# Fitting a nanobody to a response regulator

How does a binder grip a surface where greasy side chains lie among charged and polar ones? Covering nonpolar groups is favorable, but polar groups stripped of water need new partners. A site of helices and loops on a Sphingobacteriaceae response regulator poses this problem.

The target, possibly one domain of the protein: MIDTNIEQQTICVIDDDKIQHFTIEKSIQMQGLTRNMICFENGEEAMTFFSTNTANASLLPDIIFLDINMPVVNGWQFLKQYELIKDQIKKEIKIYVVSSSINDSEIDQANSNIHVSGFLSKPLKPEKLREICTL

The starting nanobody: QVQLQESGGGLVQAGGSLRLSCAASGRTDGIYAMAWFRQTPGKEREFVAAILIEEGDTLYADSVKGRLTISRGNAKNTVSLQMNVLKPDDTAVYYCAAQDLARGRMNYYWGQGTQVTVSS

Folding the sequences together gives this model.
Amino acid sequence: MIDTNIEQQTICVIDDDKIQHFTIEKSIQMQGLTRNMICFENGEEAMTFFSTNTANASLLPDIIFLDINMPVVNGWQFLKQYELIKDQIKKEIKIYVVSSSINDSEIDQANSNIHVSGFLSKPLKPEKLREICTL
Amino acid sequence: QVQLQESGGGLVQAGGSLRLSCAASGRTDGIYAMAWFRQTPGKEREFVAAILIEEGDTLYADSVKGRLTISRGNAKNTVSLQMNVLKPDDTAVYYCAAQDLARGRMNYYWGQGTQVTVSS
Repeated sequence: MIDTNIEQQTICVIDDDKIQHFTIEKSIQMQGLTRNMICFENGEEAMTFFSTNTANASLLPDIIFLDINMPVVNGWQFLKQYELIKDQIKKEIKIYVVSSSINDSEIDQANSNIHVSGFLSKPLKPEKLREICTL
Repeated sequence: QVQLQESGGGLVQAGGSLRLSCAASGRTDGIYAMAWFRQTPGKEREFVAAILIEEGDTLYADSVKGRLTISRGNAKNTVSLQMNVLKPDDTAVYYCAAQDLARGRMNYYWGQGTQVTVSS
């Protein structure tokens, strides 16, 4: 029996690099993980989506991969704005901060944020993506 | 540290075909994706197509699906863009790009570009 109510995990990628969207999408597909994916190219568009849909938990993602270095609203600014609306959201959303470089300052900043579940380097390795998506 | 060299641009009649090539040289063992972008005067650079070097999976902009094909070339870290049924709107400078990981950093490299001109 195939249960048509199988919960599909929704992954959100907030990154101005379309190749990163593509890399994550293909890794999800190749590993047989969920294919529900929402992509934003900047933090402003992403925050508008979240702010508009706080009452609609089923429309919101379960996991966010958030790039730090984006134009308009960067990843740290997104996190500050997210805190203002977090209490209105009726689901747990795990946020992973993603960076093209590894430095202690970014790691410390990510680890000190109560909304951040982890810090990842680009490109997101398939095994790490699988671990995150199967928690 | 990665150098990209495009080739194959030129003048072609509408409806015709061209094949662009891009070869990466230098420190290429970390390249995981290569891509084509294009730019017309006065506009921002537009994504065209990308390929994951090891996996071979491809991504296309909606505007070029079915007409343009990105593929890996015969040589390692070489990609090509087969361009068919070309339209005047495809006229642009085409840039090759590559992404790699070096010393825990993701790097993005660009070629110098090759002109494609499609005459009516």

Every structure and effect on binding here is computed rather than measured, so treat each as a plausible guess. Numbering is sequential along each chain and follows no antibody scheme. Substitutions are always in the binder, whose variable loops are CDR1, CDR2 and CDR3. Each design is compared with its parent, the best design so far.

## Phenylalanine in place of Tyr32, arginine in place of Leu59

The starting nanobody has no reliable placement on the target, so the contacts of these CDR1 and CDR2 residues are unknown. What is your verdict on the pair: tighter, looser or the same binding?

Prediction: Looser. The placement stays uncertain, and neither the lost hydroxyl nor the added charge can be singled out.

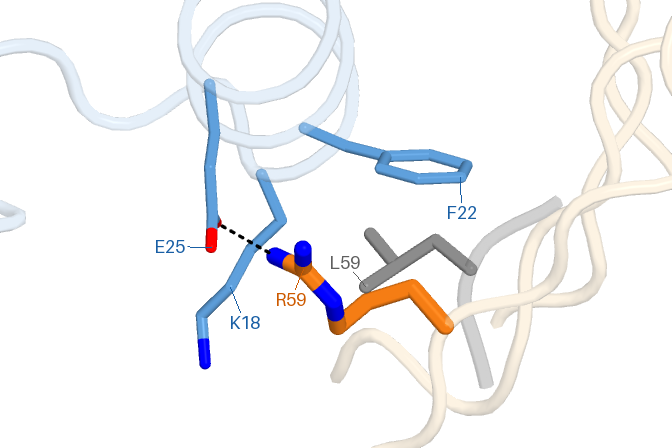
Arginine in place of Leu59, with target Lys18, Phe22 and Glu25; close-ups show the old side chain gray, the new one orange and target residues blue. The close-ups each come from a single predicted structure, whose polar contacts are dashed; the text goes by what most predictions agree on, which may be fewer bonds.

## Serine in place of Ala50, methionine in place of Leu52

These CDR2 residues have no known partners either. Is binding increased, decreased or unchanged by adding a hydroxyl at 50 and a more flexible chain at 52?

Prediction: Decreased. No trustworthy structure explains why, and both substitutions are dropped.

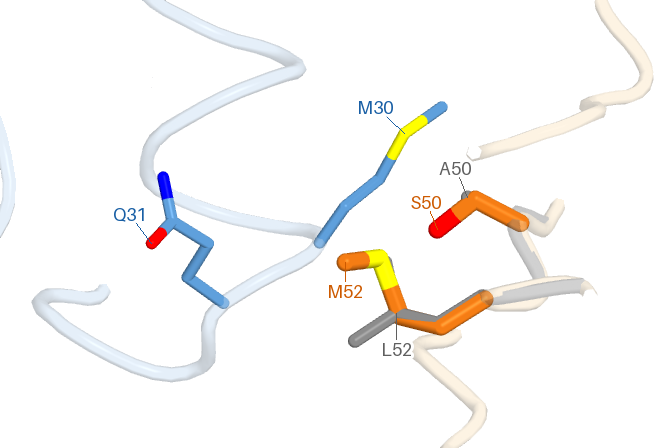
Methionine in place of Leu52 and serine in place of Ala50, with target Met30 and Gln31, the old binder overlaid on the new pose.

## Serine in place of Gly104, glutamine in place of Met106

Both substitutions make CDR3, whose contacts are unresolved, more polar. If you ordered this design, should you expect better or worse binding than the parent's?

Prediction: Neither; it is about the same. The binding mode remains unclear, and the parent stays.

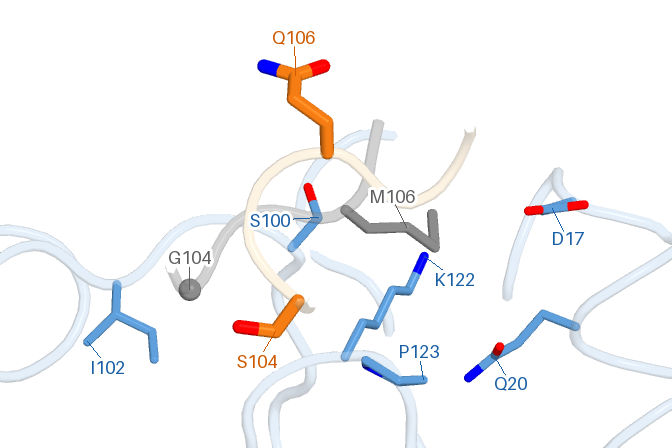
Glutamine in place of Met106 and serine in place of Gly104, with target Asp17, Gln20, Ser100, Ile102, Lys122 and Pro123.

## Glutamate in place of Asp57

Asp57, in CDR2, has no established contacts. True or false: lengthening it to glutamate strengthens binding.

Prediction: False; binding weakens. The charge is preserved, so reach may matter, though no dependable pose confirms this.

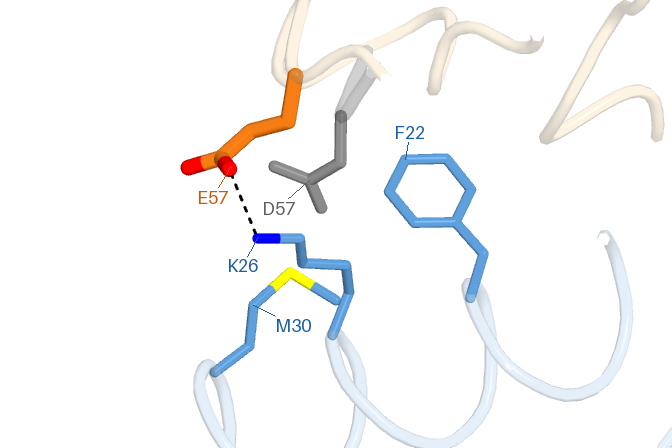
Glutamate in place of Asp57, with target Phe22, Lys26 and Met30.

## Phenylalanine in place of Ala35, glycine in place of Thr58

CDR1 gains a bulky ring and CDR2 loses a side chain, both at positions with unknown contacts. Does this impair binding?

Prediction: Yes, binding is impaired. Crowding or a loosened backbone could be responsible, but the modelled complex is too uncertain to tell.

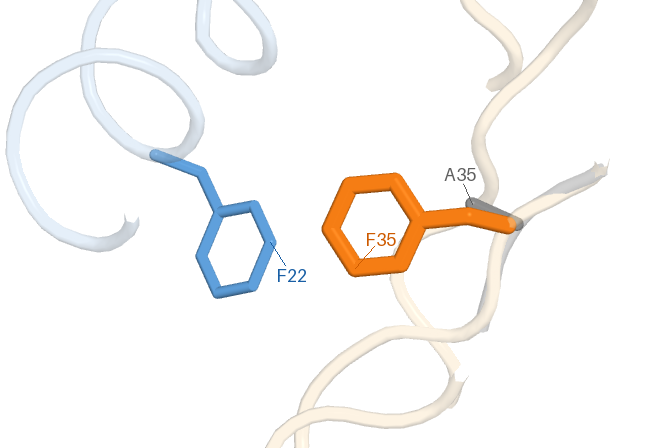
Phenylalanine in place of Ala35, with target Phe22, the old binder overlaid on the new pose.

## Asparagine in place of Asp57

This CDR2 position, its partners still undefined, keeps its size and loses its charge. Is binding tighter, looser or the same?

Prediction: Looser, again without a settled pose. Taken with the glutamate result, this suggests that both aspartate's length and its charge matter.

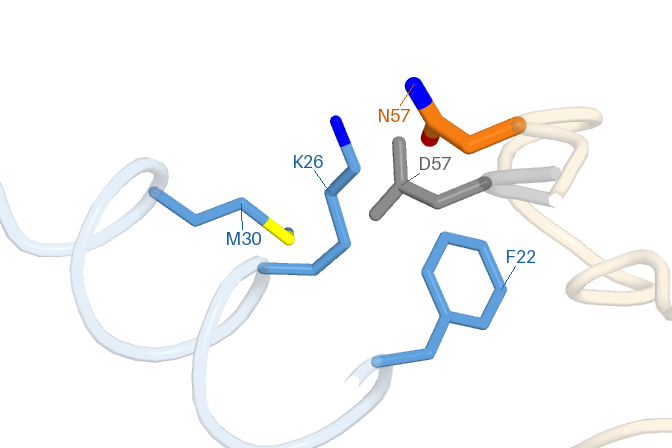
Asparagine in place of Asp57, with target Phe22, Lys26 and Met30.

## Tyrosine in place of Leu101, aspartate in place of Arg105

The parent is still the starting nanobody, so neither CDR3 residue has assignable contacts. How would you classify binding with the added ring and reversed charge: increased, decreased or unchanged?

Prediction: Increased, and both substitutions carry forward. In a now credible pose, Tyr101 rests against target Pro123 and Lys125, while Asp105 grazes target Ser100 and Ser101. An aromatic ring suits proline and lysine's hydrocarbon stem, and less positive charge may help near the target's lysines. Either could account for the gain.

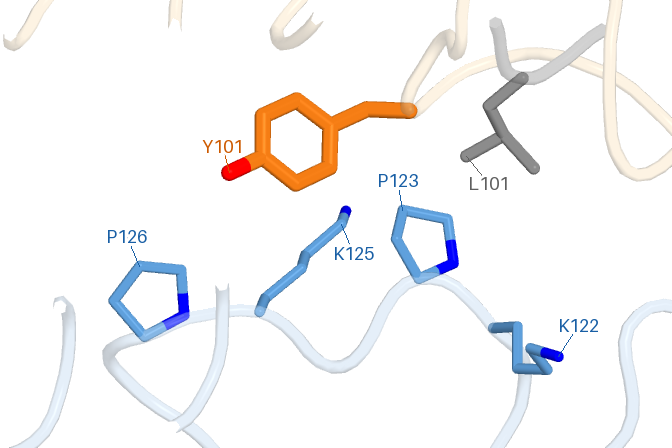
Tyrosine in place of Leu101, with target Lys122, Pro123, Lys125 and Pro126.

## Asparagine in place of Glu55

Glu55, in CDR2, lies against target Met30. Suppose you are considering ordering the asparagine version: does it bind better or worse than the parent?

Prediction: Neither; binding is similar, and Glu55 stays. The shorter Asn55 only brushes Met30, so any benefit from removing charge may be offset by lost contact.

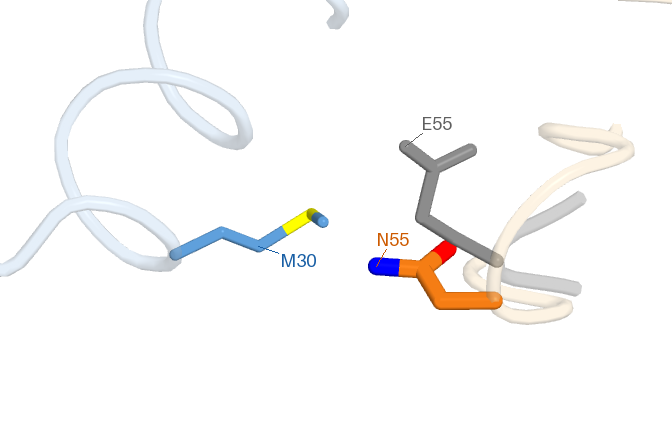
Asparagine in place of Glu55, with target Met30.

## Phenylalanine in place of Asn107

Asn107, in CDR3, makes only glancing contact with target Ser100 and Lys122. True or false: phenylalanine here strengthens binding.

Prediction: False; binding is far weaker. The nanobody no longer docks convincingly, perhaps because the large, rigid ring does not fit.

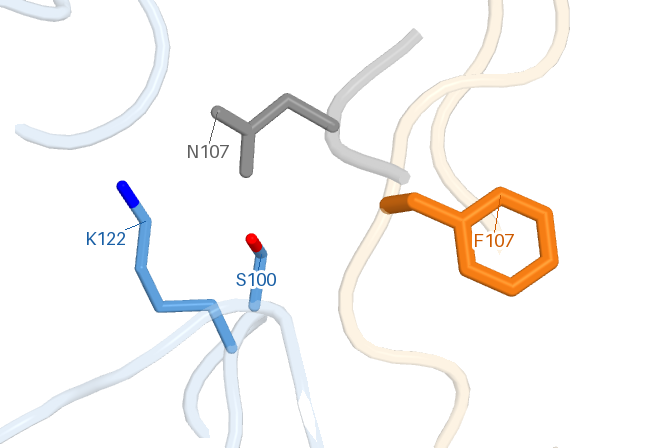
Phenylalanine in place of Asn107, with target Ser100 and Lys122.

## Leucine in place of Asn107

The parent retains Asn107, just within reach of target Ser100 and Lys122. Does leucine here impair binding?

Prediction: No, it improves binding and joins the parent. Leu107 nestles against target Gln20, Lys122 and Pro123. Leucine branches like asparagine but is nonpolar, so it probably adds packing in a space that cannot take phenylalanine.

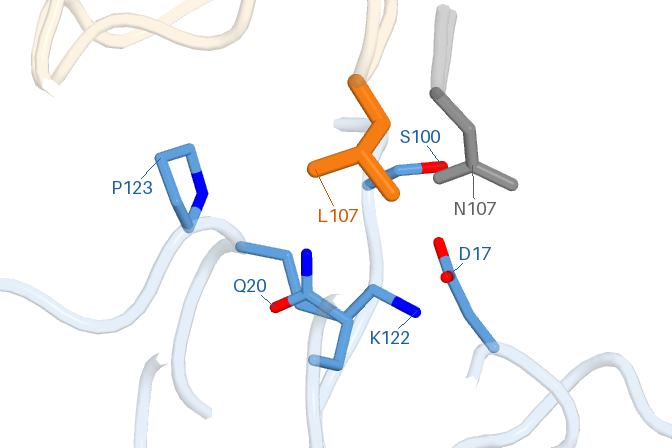
Leucine in place of Asn107, with target Asp17, Gln20, Ser100, Lys122 and Pro123.

## Phenylalanine in place of Tyr32, isoleucine in place of Glu55

Tyr32 in CDR1 sits against target Thr23 and Pro123, and Glu55 against target Met30. What is your verdict on making both less polar: tighter, looser or the same?

Prediction: Much tighter, and this becomes the parent. Both positions keep their partners, so the gain plausibly comes from better-matched chemistry: there is no hydroxyl to dehydrate at 32, and a hydrocarbon meets methionine at 55. Neither substitution is tested alone, and Phe32 also appears in the weaker design with Arg59, so the credit cannot be divided.

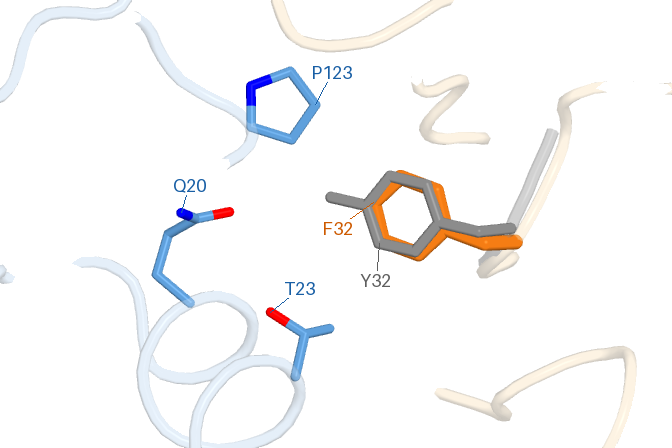
Phenylalanine in place of Tyr32, with target Gln20, Thr23 and Pro123.

## Isoleucine in place of Tyr101, threonine in place of Arg103

In CDR3, Tyr101 covers target Pro123, Lys125 and Pro126. Arg103 hydrogen-bonds to the backbone of target Ser100 and Lys122 and leans on Pro123. Do these substitutions leave binding increased, decreased or unchanged?

Prediction: Greatly decreased. Ile101 retains only Pro126, and Thr103 scarcely reaches Lys125. The shorter side chains give up Pro123 packing and the hydrogen bonds, and both losses probably contribute.

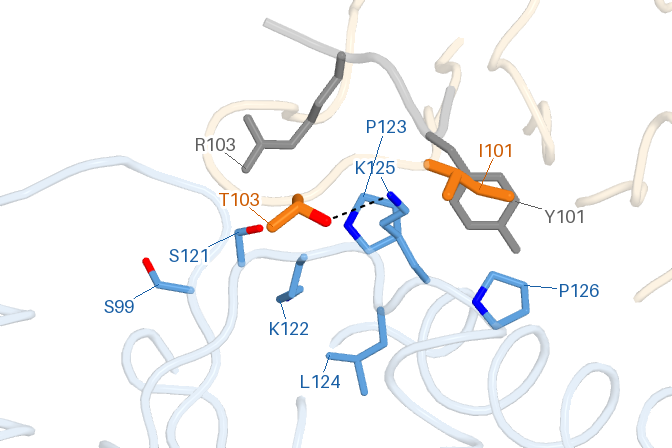
Isoleucine in place of Tyr101 and threonine in place of Arg103, with target Ser99 and Ser121 through Pro126.

## Tyrosine in place of Phe32, asparagine in place of Arg103

Phe32 touches target Thr23 and Pro123, while Arg103 holds the target backbone at Ser100 and Lys122. Before ordering this design, would you expect better or worse binding?

Prediction: Worse; binding drops. Tyr32 keeps the same neighbors, but Asn103 finds no lasting partner. Losing arginine's reach is a likely cause, although the restored hydroxyl may also cost something.

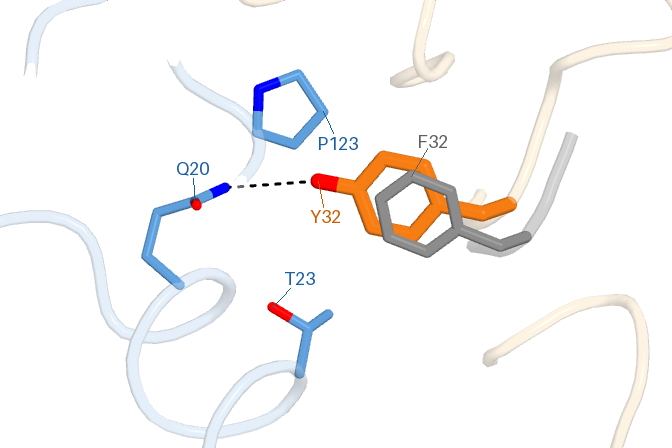
Tyrosine in place of Phe32, with target Gln20, Thr23 and Pro123.

## Arginine in place of Gly104

Gly104, in CDR3, has no consistent contact with the target. True or false: arginine here strengthens binding.

Prediction: False; binding is essentially unchanged, and glycine stays. Arg104 reaches target Ile102, but that contact may only repay the cost of restraining a long, charged chain.

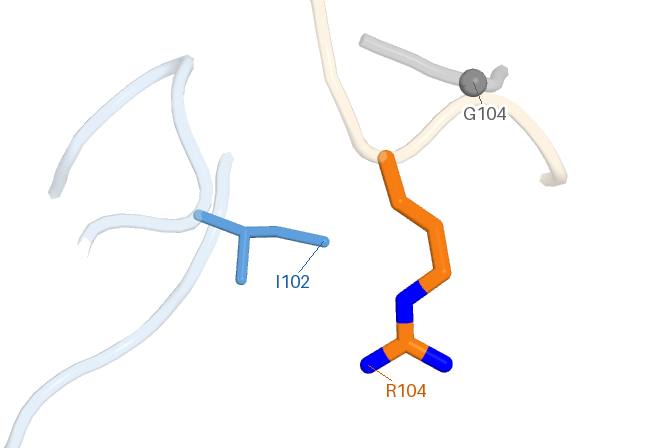
Arginine in place of Gly104, with target Ile102.

## Valine in place of Ala33, glutamine in place of Met106

Neither Ala33 in CDR1 nor Met106 in CDR3 reliably touches the target. Does replacing both impair binding?

Prediction: No, binding improves, and both are kept. Val33 meets target Ile19 and Thr23, while Gln106 forms no stable contact. Valine's extra methyl groups may fill a gap against the helix, though no design isolates that effect.

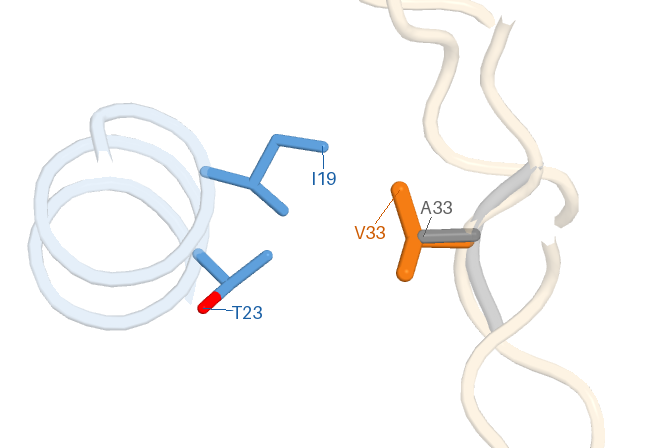
Valine in place of Ala33, with target Ile19 and Thr23.

## What this target wants from a binder

The best design overall carries Phe32, Val33, Ile55, Tyr101, Asp105, Gln106 and Leu107. It is predicted to bind far better than the start, through a confidently modelled interface.

Its sequence: QVQLQESGGGLVQAGGSLRLSCAASGRTDGIFVMAWFRQTPGKEREFVAAILIEIGDTLYADSVKGRLTISRGNAKNTVSLQMNVLKPDDTAVYYCAAQDYARGDQLYYWGQGTQVTVSS

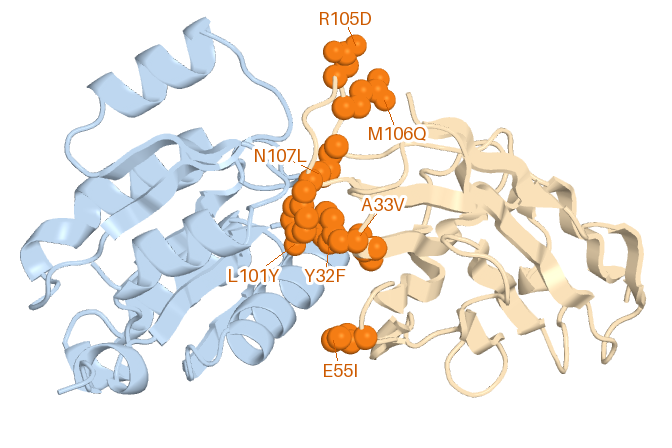
The whole final complex, with the target pale blue, the binder pale orange and side chains that differ from the start as orange spheres.

Along the target's helical face, the predictions favor nonpolar side chains. Binder Val33, Ala50 and framework Phe37 and Phe47 gather around target Ile19. Binder Leu52 and Leu59 cover target Phe22, Ile55 meets target Met30, and Phe32 spans target Thr23 and Pro123.

At the target's loops, they favor an aromatic ring at binder position 101 and a medium-sized aliphatic chain at 107, both on target Pro123. Arginine seems worth keeping at 103, although in the final model it rests on target Ile102 without its earlier hydrogen bonds.

Polar groups are favored where they have partners. Binder Asp57 forms a salt bridge with target Lys26, which may explain why glutamate and asparagine fare worse. Binder Gln99 and Tyr108 hydrogen-bond to target Gln20 and Asp17, respectively.

The predictions argue against phenylalanine at 107, shortening 101 and 103 together, and lengthening or neutralizing Asp57. They also suggest that an extra contact, such as arginine makes at 104, is not enough by itself to tighten binding.